The target is a GSKIP domain-containing protein from Mucorales.

Target sequence: MRKKASLTEELDAITRDYDYGIVPCSATVFVLDEINHLGRLDLTLLEGVMIIVEVNREGYKVTSCSALHNSILAMETSRNISFSLNVVYDSMETLLMSVSPLYCERLERFLLERIFNDPTLSASSSSPASTSDSIPPQQPHPQHNTTA

Starting binder sequence: DDEDEEEDAEIPELFQILIPQYGYVTELMKDNAGADPATIAAIRRIKRRILLQMLNLYKRYEARHQ

Predicted starting complex, target first:
């Protein structure tokens, strides 16, 4: 049985878990109301747009956006987000995929890297035929220090 | 009310289907970079859908392996 994260834990995770796809360290919580299950944070998209995200019992939504500079990319991204304010998403990832094409590119890299680094998930691309797997012959590789 | 989460039994096999599909659509988008905006938007939508499918599958895998 999995434990449910508290709102505090959920917001803390959001401030750390998306740095691969937003301006790193830009996600900052400024409202935490455990009684009403209401959180608000701001973050900066790689497109140069600051957004405010509200987390509540229904899900995740963008309540405001502001372009940080006058580039075509920032202005177009901000305009597009303005048409989808208050749309509720069921995860931060679907929210970010909807509002940030650059997040989608970074998520692609993040996912593919993790899939290819997991032998269970990538086994059919690099493993031998579909024979039953006893222990593959892997040398143990004891390392007593990290080499980088 | 008793929904089972039964689809994770063959998660690695589902990735082996989704990854080539994602790669194909990625190449299709590159091949159509000069196409009209509606064609580009349609390909991007398909690519995003497959990416979301892979994300949801990975979340189920990760939750199973905690």
């Amino acid at each position: 049985m999995r434990k449910k994260a508290s709102l505090t834990e959920e917001l803390d995770a959001i401030t750390r878990d998306y740095d691969y796809g937003i301006v790193p360290c830009s996600a900052t919580v400024f409202v935490l109301d455990e009684i009403n299950h209401l959180g608000r944070l701001d973050l900066t998209l790689l497109e140069g747009v600051m957004i405010i995200v509200e987390v509540n019992r229904e899900g995740y939504k963008v309540t405001s956006c502001s372009a940080l500079h006058n580039s075509i990319l920032a202005m177009e991204t901000s305009r597009n987000i303005s048409f989808s304010l208050n749309v509720v998403y069921d995860s931060m990832e679907t929210l970010l995929m909807s509002v940030s094409p650059l997040y989608c590119e970074r998520l692609e890299r993040f996912l593919l890297e993790r899939i290819f680094n997991d032998p269970t998930l990538s086994a059919s691309s690099s493993s031998p035929a579909s024979t039953s797997d006893s222990i593959p012959p892997q040398q143990p590789h004891p390392q007593h220090n990290t080499t980088a | 009310d008793d929904e089972d989460e039964e689809e994770d039994a063959e998660i690695p096999e589902l990735f082996q289907i989704l990854i080539p599909q994602y790669g194909y659509v990625t190449e299709l988008m590159k091949d159509n970079a000069g196409a009209d905006p509606a064609t580009i938007a349609a390909i991007r939508r398909i690519k995003r859908r497959i990416l979301l499918q892979m994300l949801n599958l990975y979340k189920r895998y990760e939750a199973r392996h905690q």

All structures and binding outcomes described here are computational predictions, and none comes from an experiment.

## Step 1: Pro12 to Ile

Pro12, in the binder's first helix, rests against target Thr120 and Leu121. The Ile variant has lower predicted affinity than the parent sequence, the best design so far, and is set aside. Ile12 reaches only Thr120, and binder Gln16 loses its hydrogen bond to the target's Leu121 backbone. A bulky, branched side chain may fit poorly here.

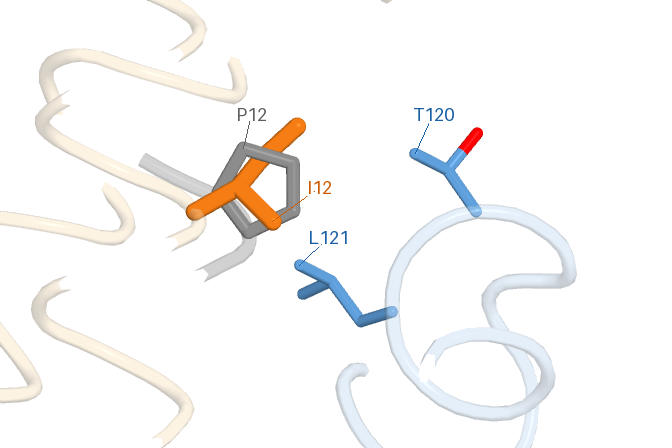
Pro12 to Ile beside target Thr120 and Leu121, with the old side chain gray, the new one orange and target residues blue. Here and below, any dashes link polar atoms that lie close in one sampled model; the description keeps to bonds found in a majority of the models.

## Step 2: Gln16 to Leu, Leu52 to Tyr

Gln16 bonds to the target's Leu121 backbone and touches its Ser124, while Leu52, in the second helix, lies against target Thr94 and Met97. Together the edits have a neutral influence on predicted binding, so the parent sequence stays. Leu16 gives up the hydrogen bond but touches target Ser124 and Ser125, and Tyr52 keeps both partners. Both positions appear tolerant.

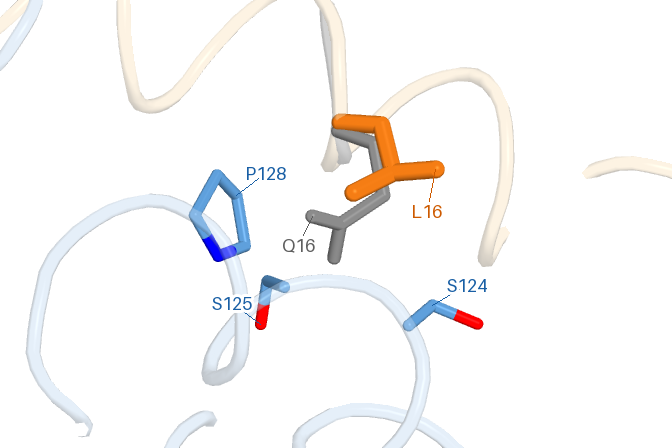
Gln16 to Leu, with target Ser124, Ser125 and Pro128.

## Step 3: Leu51 to Glu, Leu52 to Tyr

Leu51 nestles among target Met97, Cys104, Leu107 and Glu108, and Leu52 meets Thr94 and Met97. With both edits, the modelled interaction is undermined, and they are dropped. The binder shifts, Tyr52 bonds to target Ser91, and Glu51 sits near the like charge of target Glu108. Since Tyr52 is tolerated in step 2, the likelier cause is an acid placed in a mostly nonpolar patch.

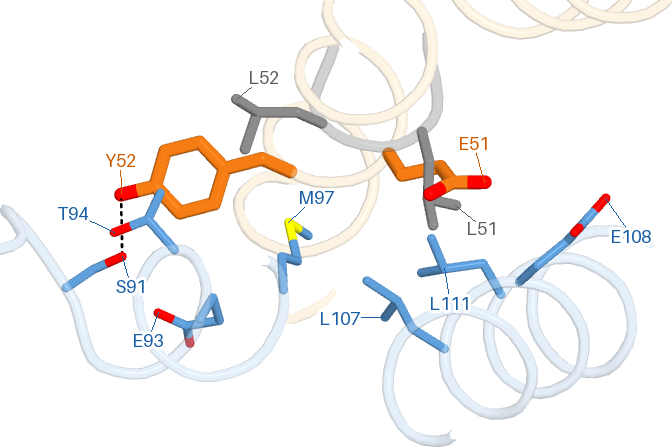
Leu51 to Glu and Leu52 to Tyr, with target residues including Ser91, Thr94, Met97 and Glu108.

## Step 4: Lys59 to Tyr

Lys59, in the second helix, forms a salt bridge with target Glu93. The edit is predicted to disfavor complex formation and is not kept. Tyr59 only grazes Glu93, the binder moves, and its Leu51 loses target Cys104. The charge pair probably helps hold this helix in place.

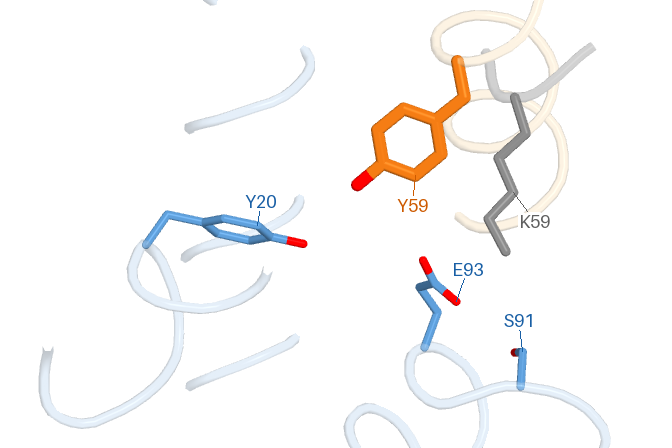
Lys59 to Tyr, with target Tyr20, Ser91 and Glu93.

## Step 5: Pro12 to Ser, Leu51 to Phe

Pro12 touches target Thr120 and Leu121, and Leu51 occupies the patch around target Cys104. This variant's predicted affinity is far lower, and the parent sequence stands. Ser12 bonds to the target's Leu121 backbone but leaves Thr120, while Phe51 loses Cys104. The ring may be too large for the patch, though the two effects cannot be separated.

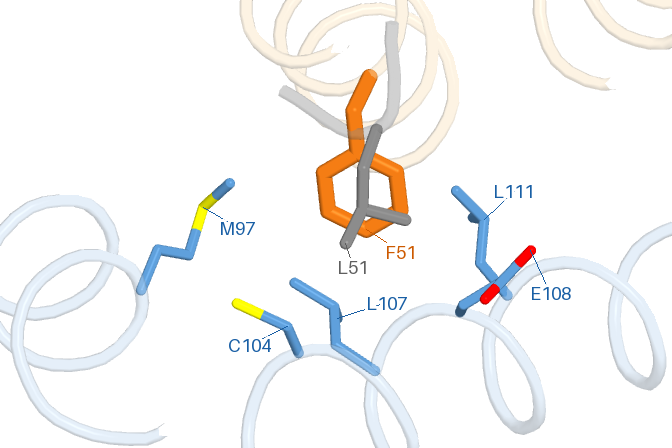
Leu51 to Phe, with target Met97, Cys104, Leu107, Glu108 and Leu111.

## Step 6: Ile19 to Thr, Lys59 to Glu

Ile19, in the first helix, brushes target Ile115 and Phe116, and Lys59 pairs with target Glu93. The edits strongly disfavor binding in the model and are discarded. Thr19 makes no lasting contact, Glu59 puts a negative charge beside Glu93, and the binder shifts. Repulsion is a plausible cause, although the smaller, more polar Thr19 may contribute.

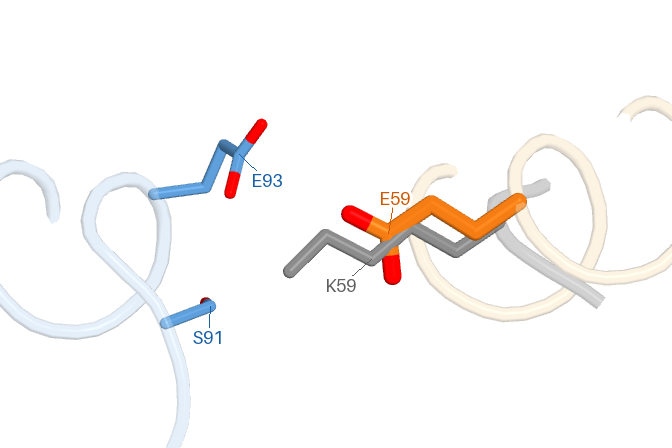
Lys59 to Glu, with target Ser91 and Glu93.

## Step 7: Leu52 to Glu

Leu52 contacts target Thr94 and Met97. After this edit the predicted interaction is essentially undisturbed, and Leu is retained. Glu52 hydrogen-bonds to Thr94 and still lies against Met97. The position probably sits at the interface rim, where a charge can stay in water.

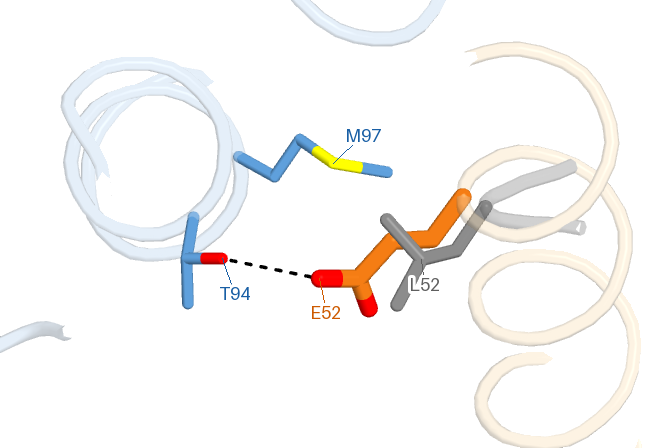
Leu52 to Glu, with target Thr94 and Met97.

## Step 8: Tyr61 to Ile

Tyr61, late in the second helix, hydrogen-bonds to target Asp118 and lies against Asp118, Thr120 and Leu121. The edit is expected to disfavor complex formation strongly and is rejected. Ile61 keeps only Leu121, which binder Tyr58 no longer touches. Tyrosine seems to supply both a broad packing surface and a hydroxyl for the acid, and Ile offers neither.

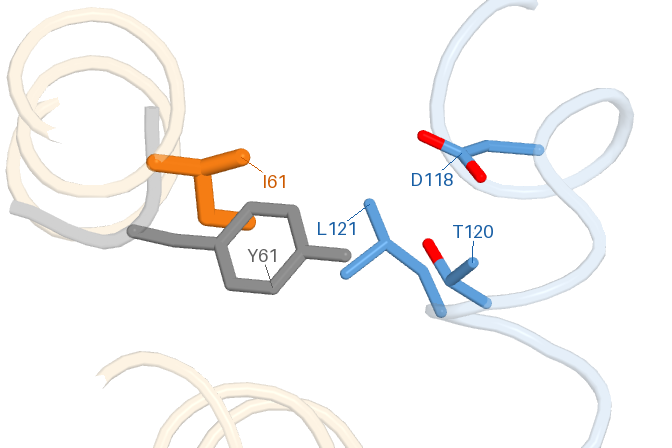
Tyr61 to Ile, with target Asp118, Thr120 and Leu121.

## Step 9: Ile19 to Met, Tyr58 to Asp

Ile19 lightly touches target Ile115 and Phe116, while Tyr58, in the second helix, rests on target Leu111, Arg114 and Leu121. Predicted affinity is far lower than for the parent sequence, which remains. The model cannot place this binder reliably, so no new contacts can be read. Exchanging a ring for a short acid on a hydrophobic surface is the likelier cause, but it is not tested alone.

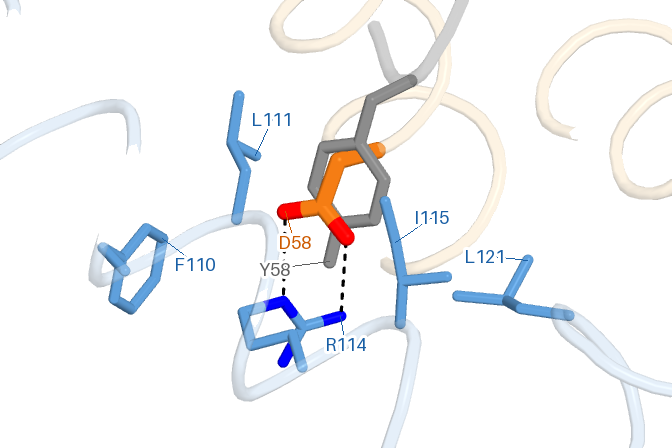
Tyr58 to Asp, with target Phe110, Leu111, Arg114, Ile115 and Leu121.

## Step 10: Arg48 to Ser

Arg48, in the second helix, leans on target Met97. The edit has a neutral influence on computed binding and is not adopted. Ser48 hardly reaches Met97, suggesting that this contact contributes little.

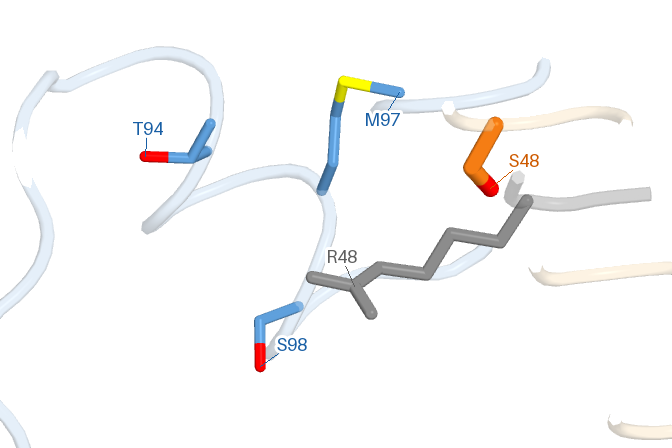
Arg48 to Ser, with target Thr94, Met97 and Ser98.

## Step 11: Gln16 to His

Gln16 bonds to the target's Leu121 backbone and touches its Ser124. With His, the modelled interaction is about as strong, and the parent sequence is unchanged. His16 keeps only the Ser124 contact, and binder Leu51 loses target Cys104. As in step 2, the hydrogen bond looks dispensable.

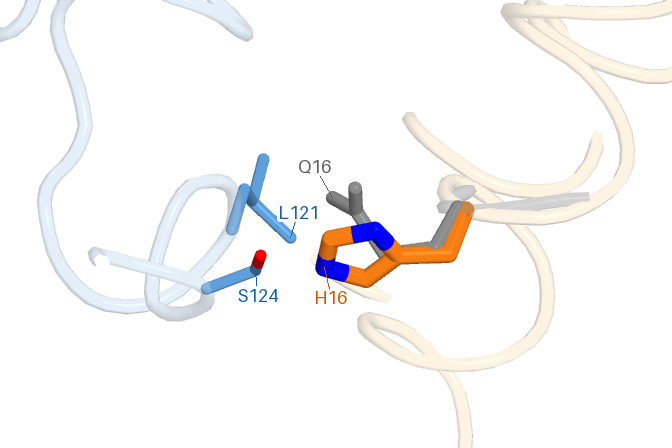
Gln16 to His, with target Leu121 and Ser124.

## Step 12: Tyr22 to Leu

Tyr22, in the first helix, lies against target Glu108 and hydrogen-bonds to it. The edit is predicted to favor complex formation, and this variant becomes the parent sequence. Leu22 touches both Glu108 and target Leu112, and binder Lys47 gains a salt bridge to Glu108. Elsewhere, binder Leu51 loses target Leu107, and Gln16 loses its backbone bond. New hydrophobic packing plus the charge pair probably outweighs these losses, though that same salt bridge fails to rescue steps 3 and 8.

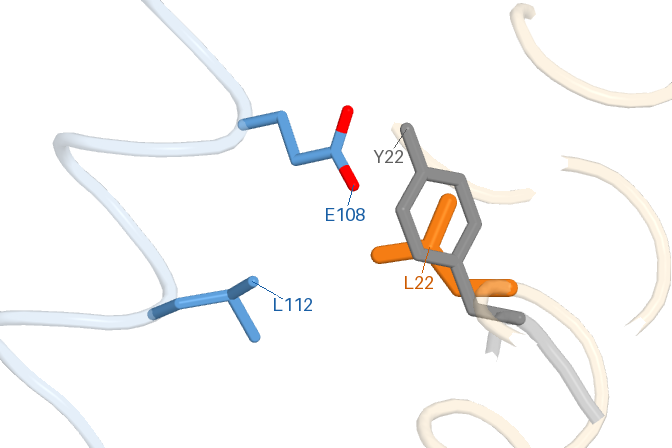
Tyr22 to Leu, with target Glu108 and Leu112.

## Step 13: Leu51 to Tyr

In the new parent sequence, Leu51 touches target Met97 and Glu108. The Tyr variant has far lower predicted affinity and is set aside. Tyr51 adds a contact with target Cys104 and a hydrogen bond to Glu108, so the contacts do not explain the drop. Taken with step 5, it suggests that an aromatic ring fits poorly here.

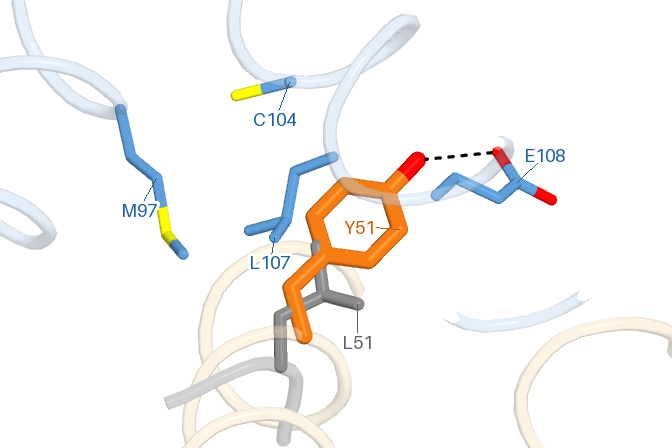
Leu51 to Tyr, with target Met97, Cys104, Leu107 and Glu108.

## Step 14: Ile19 to Tyr, Tyr61 to Gln

Ile19 skims target Ile115 and Phe116, and Tyr61 engages target Asp118, Thr120 and Leu121. The pair disfavors predicted binding and is not carried forward. Tyr19 meets target Leu112, while Gln61 bonds to Asp118 and Thr120 but packs only against Leu121. Hydrogen bonds may not replace the ring's surface, although Tyr19 could share responsibility.

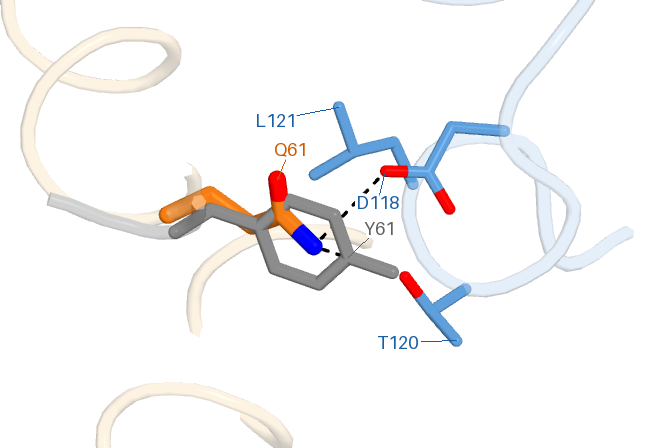
Tyr61 to Gln, with target Asp118, Thr120 and Leu121.

## Step 15: Phe15 to Val, Tyr61 to Ala

Phe15, in the first helix, covers target Ile115 and Leu121, and Tyr61 spans target Asp118, Thr120 and Leu121. These edits undermine the modelled interaction, so both rings stay. Val15 keeps only Ile115, and Ala61 only Leu121. Lost packing at either site could account for the result.

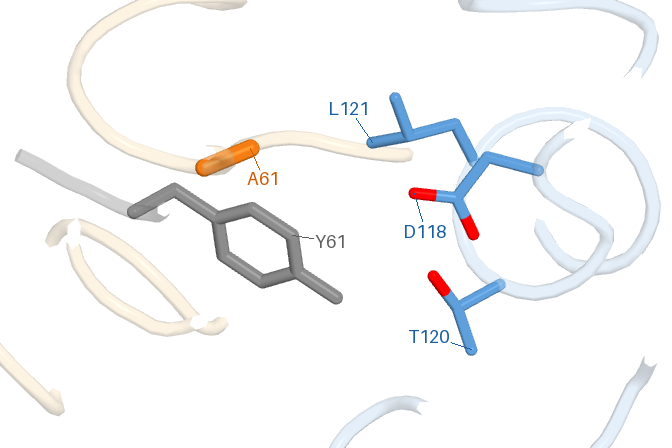
Tyr61 to Ala, with target Asp118, Thr120 and Leu121.

## Step 16: Phe15 to Tyr, Lys59 to Arg

Phe15 contacts target Ile115 and Leu121, and Lys59 pairs with target Glu93. The edits are expected to leave complex formation largely unaffected, and neither is kept. Tyr15 and Arg59 hold the same partners, probably because the ring and the positive charge are both preserved.

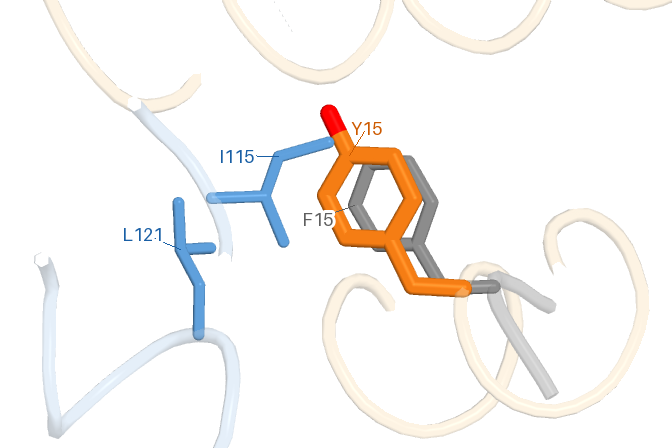
Phe15 to Tyr, with target Ile115 and Leu121.

## Step 17: Pro12 to Ala, Gln16 to Gly

In the parent sequence, Pro12 touches target Leu121, and Gln16 hydrogen-bonds to target Ser124. This variant has higher predicted affinity and becomes the parent sequence. Ala12 keeps Leu121, Gly16 scarcely meets Ser124, and binder Asp8 now reaches target Thr120. Smaller side chains may let the first helix settle against the target, but neither edit can be credited alone.

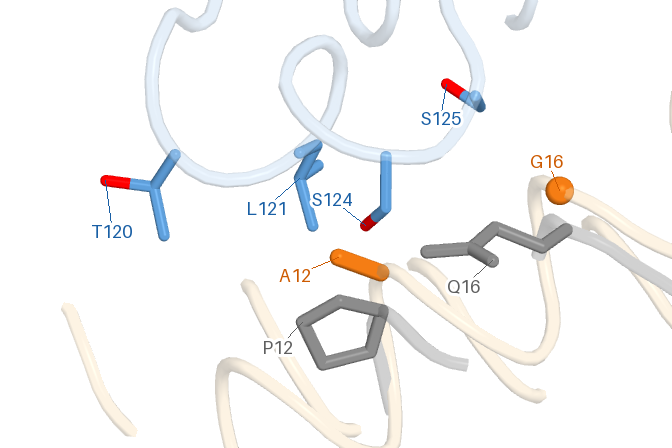
Pro12 to Ala and Gln16 to Gly, with target Thr120, Leu121, Ser124 and Ser125.

## Step 18: Leu52 to Lys, Lys59 to Arg

Leu52 touches target Thr94 and Met97, and Lys59 pairs with target Glu93. The edits have a neutral influence on predicted binding, and the parent sequence stays. Lys52 trades Thr94 for a salt bridge with target Asp90, while Arg59 maintains the bridge to Glu93. An exposed charge pair may gain little over contact with water.

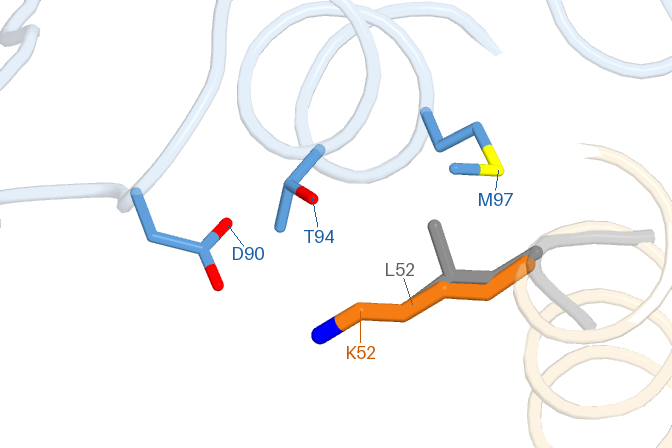
Leu52 to Lys, with target Asp90, Thr94 and Met97.

## What the target wants

The best design carries Pro12 to Ala, Gln16 to Gly and Tyr22 to Leu. It is predicted to bind far better than the starting binder, with a confidently modelled interface.

Final binder sequence: DDEDEEEDAEIAELFGILIPQLGYVTELMKDNAGADPATIAAIRRIKRRILLQMLNLYKRYEARHQ

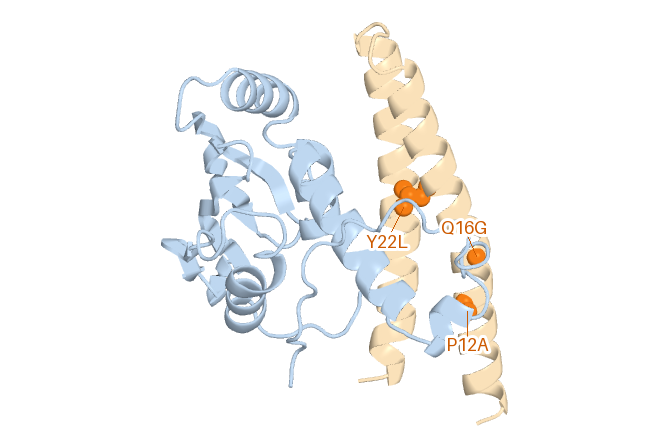
The final complex, with the target pale blue, the binder pale orange and side chains that differ from the start as orange spheres.

The predictions favor a hydrophobic center with polar anchors. Binder Phe15, Ile19, Leu22, Leu55 and Tyr58 cover target Leu107, Leu111, Leu112, Ile115, Phe116 and Leu121. Rings appear to suit positions 15 and 58, although these and position 19 change only in paired edits, and Leu55 is untested. Single edits support Leu at 22 and 51, both beside target Glu108, and Tyr at 61, facing target Asp118.

Position 59 favors Lys or Arg opposite target Glu93, and binder Lys47 supplies another charge pair with Glu108. Ala12 and Gly16 are favored as a pair, while positions 16, 48 and 52 tolerate varied side chains.

The predictions argue against Ile at 12, rings at 51, loss of the ring at 61, and probably acids at 51, 58 and 59. An added hydrogen bond or salt bridge is not enough in itself, and the favored side chains are those whose size and polarity match the surface they face.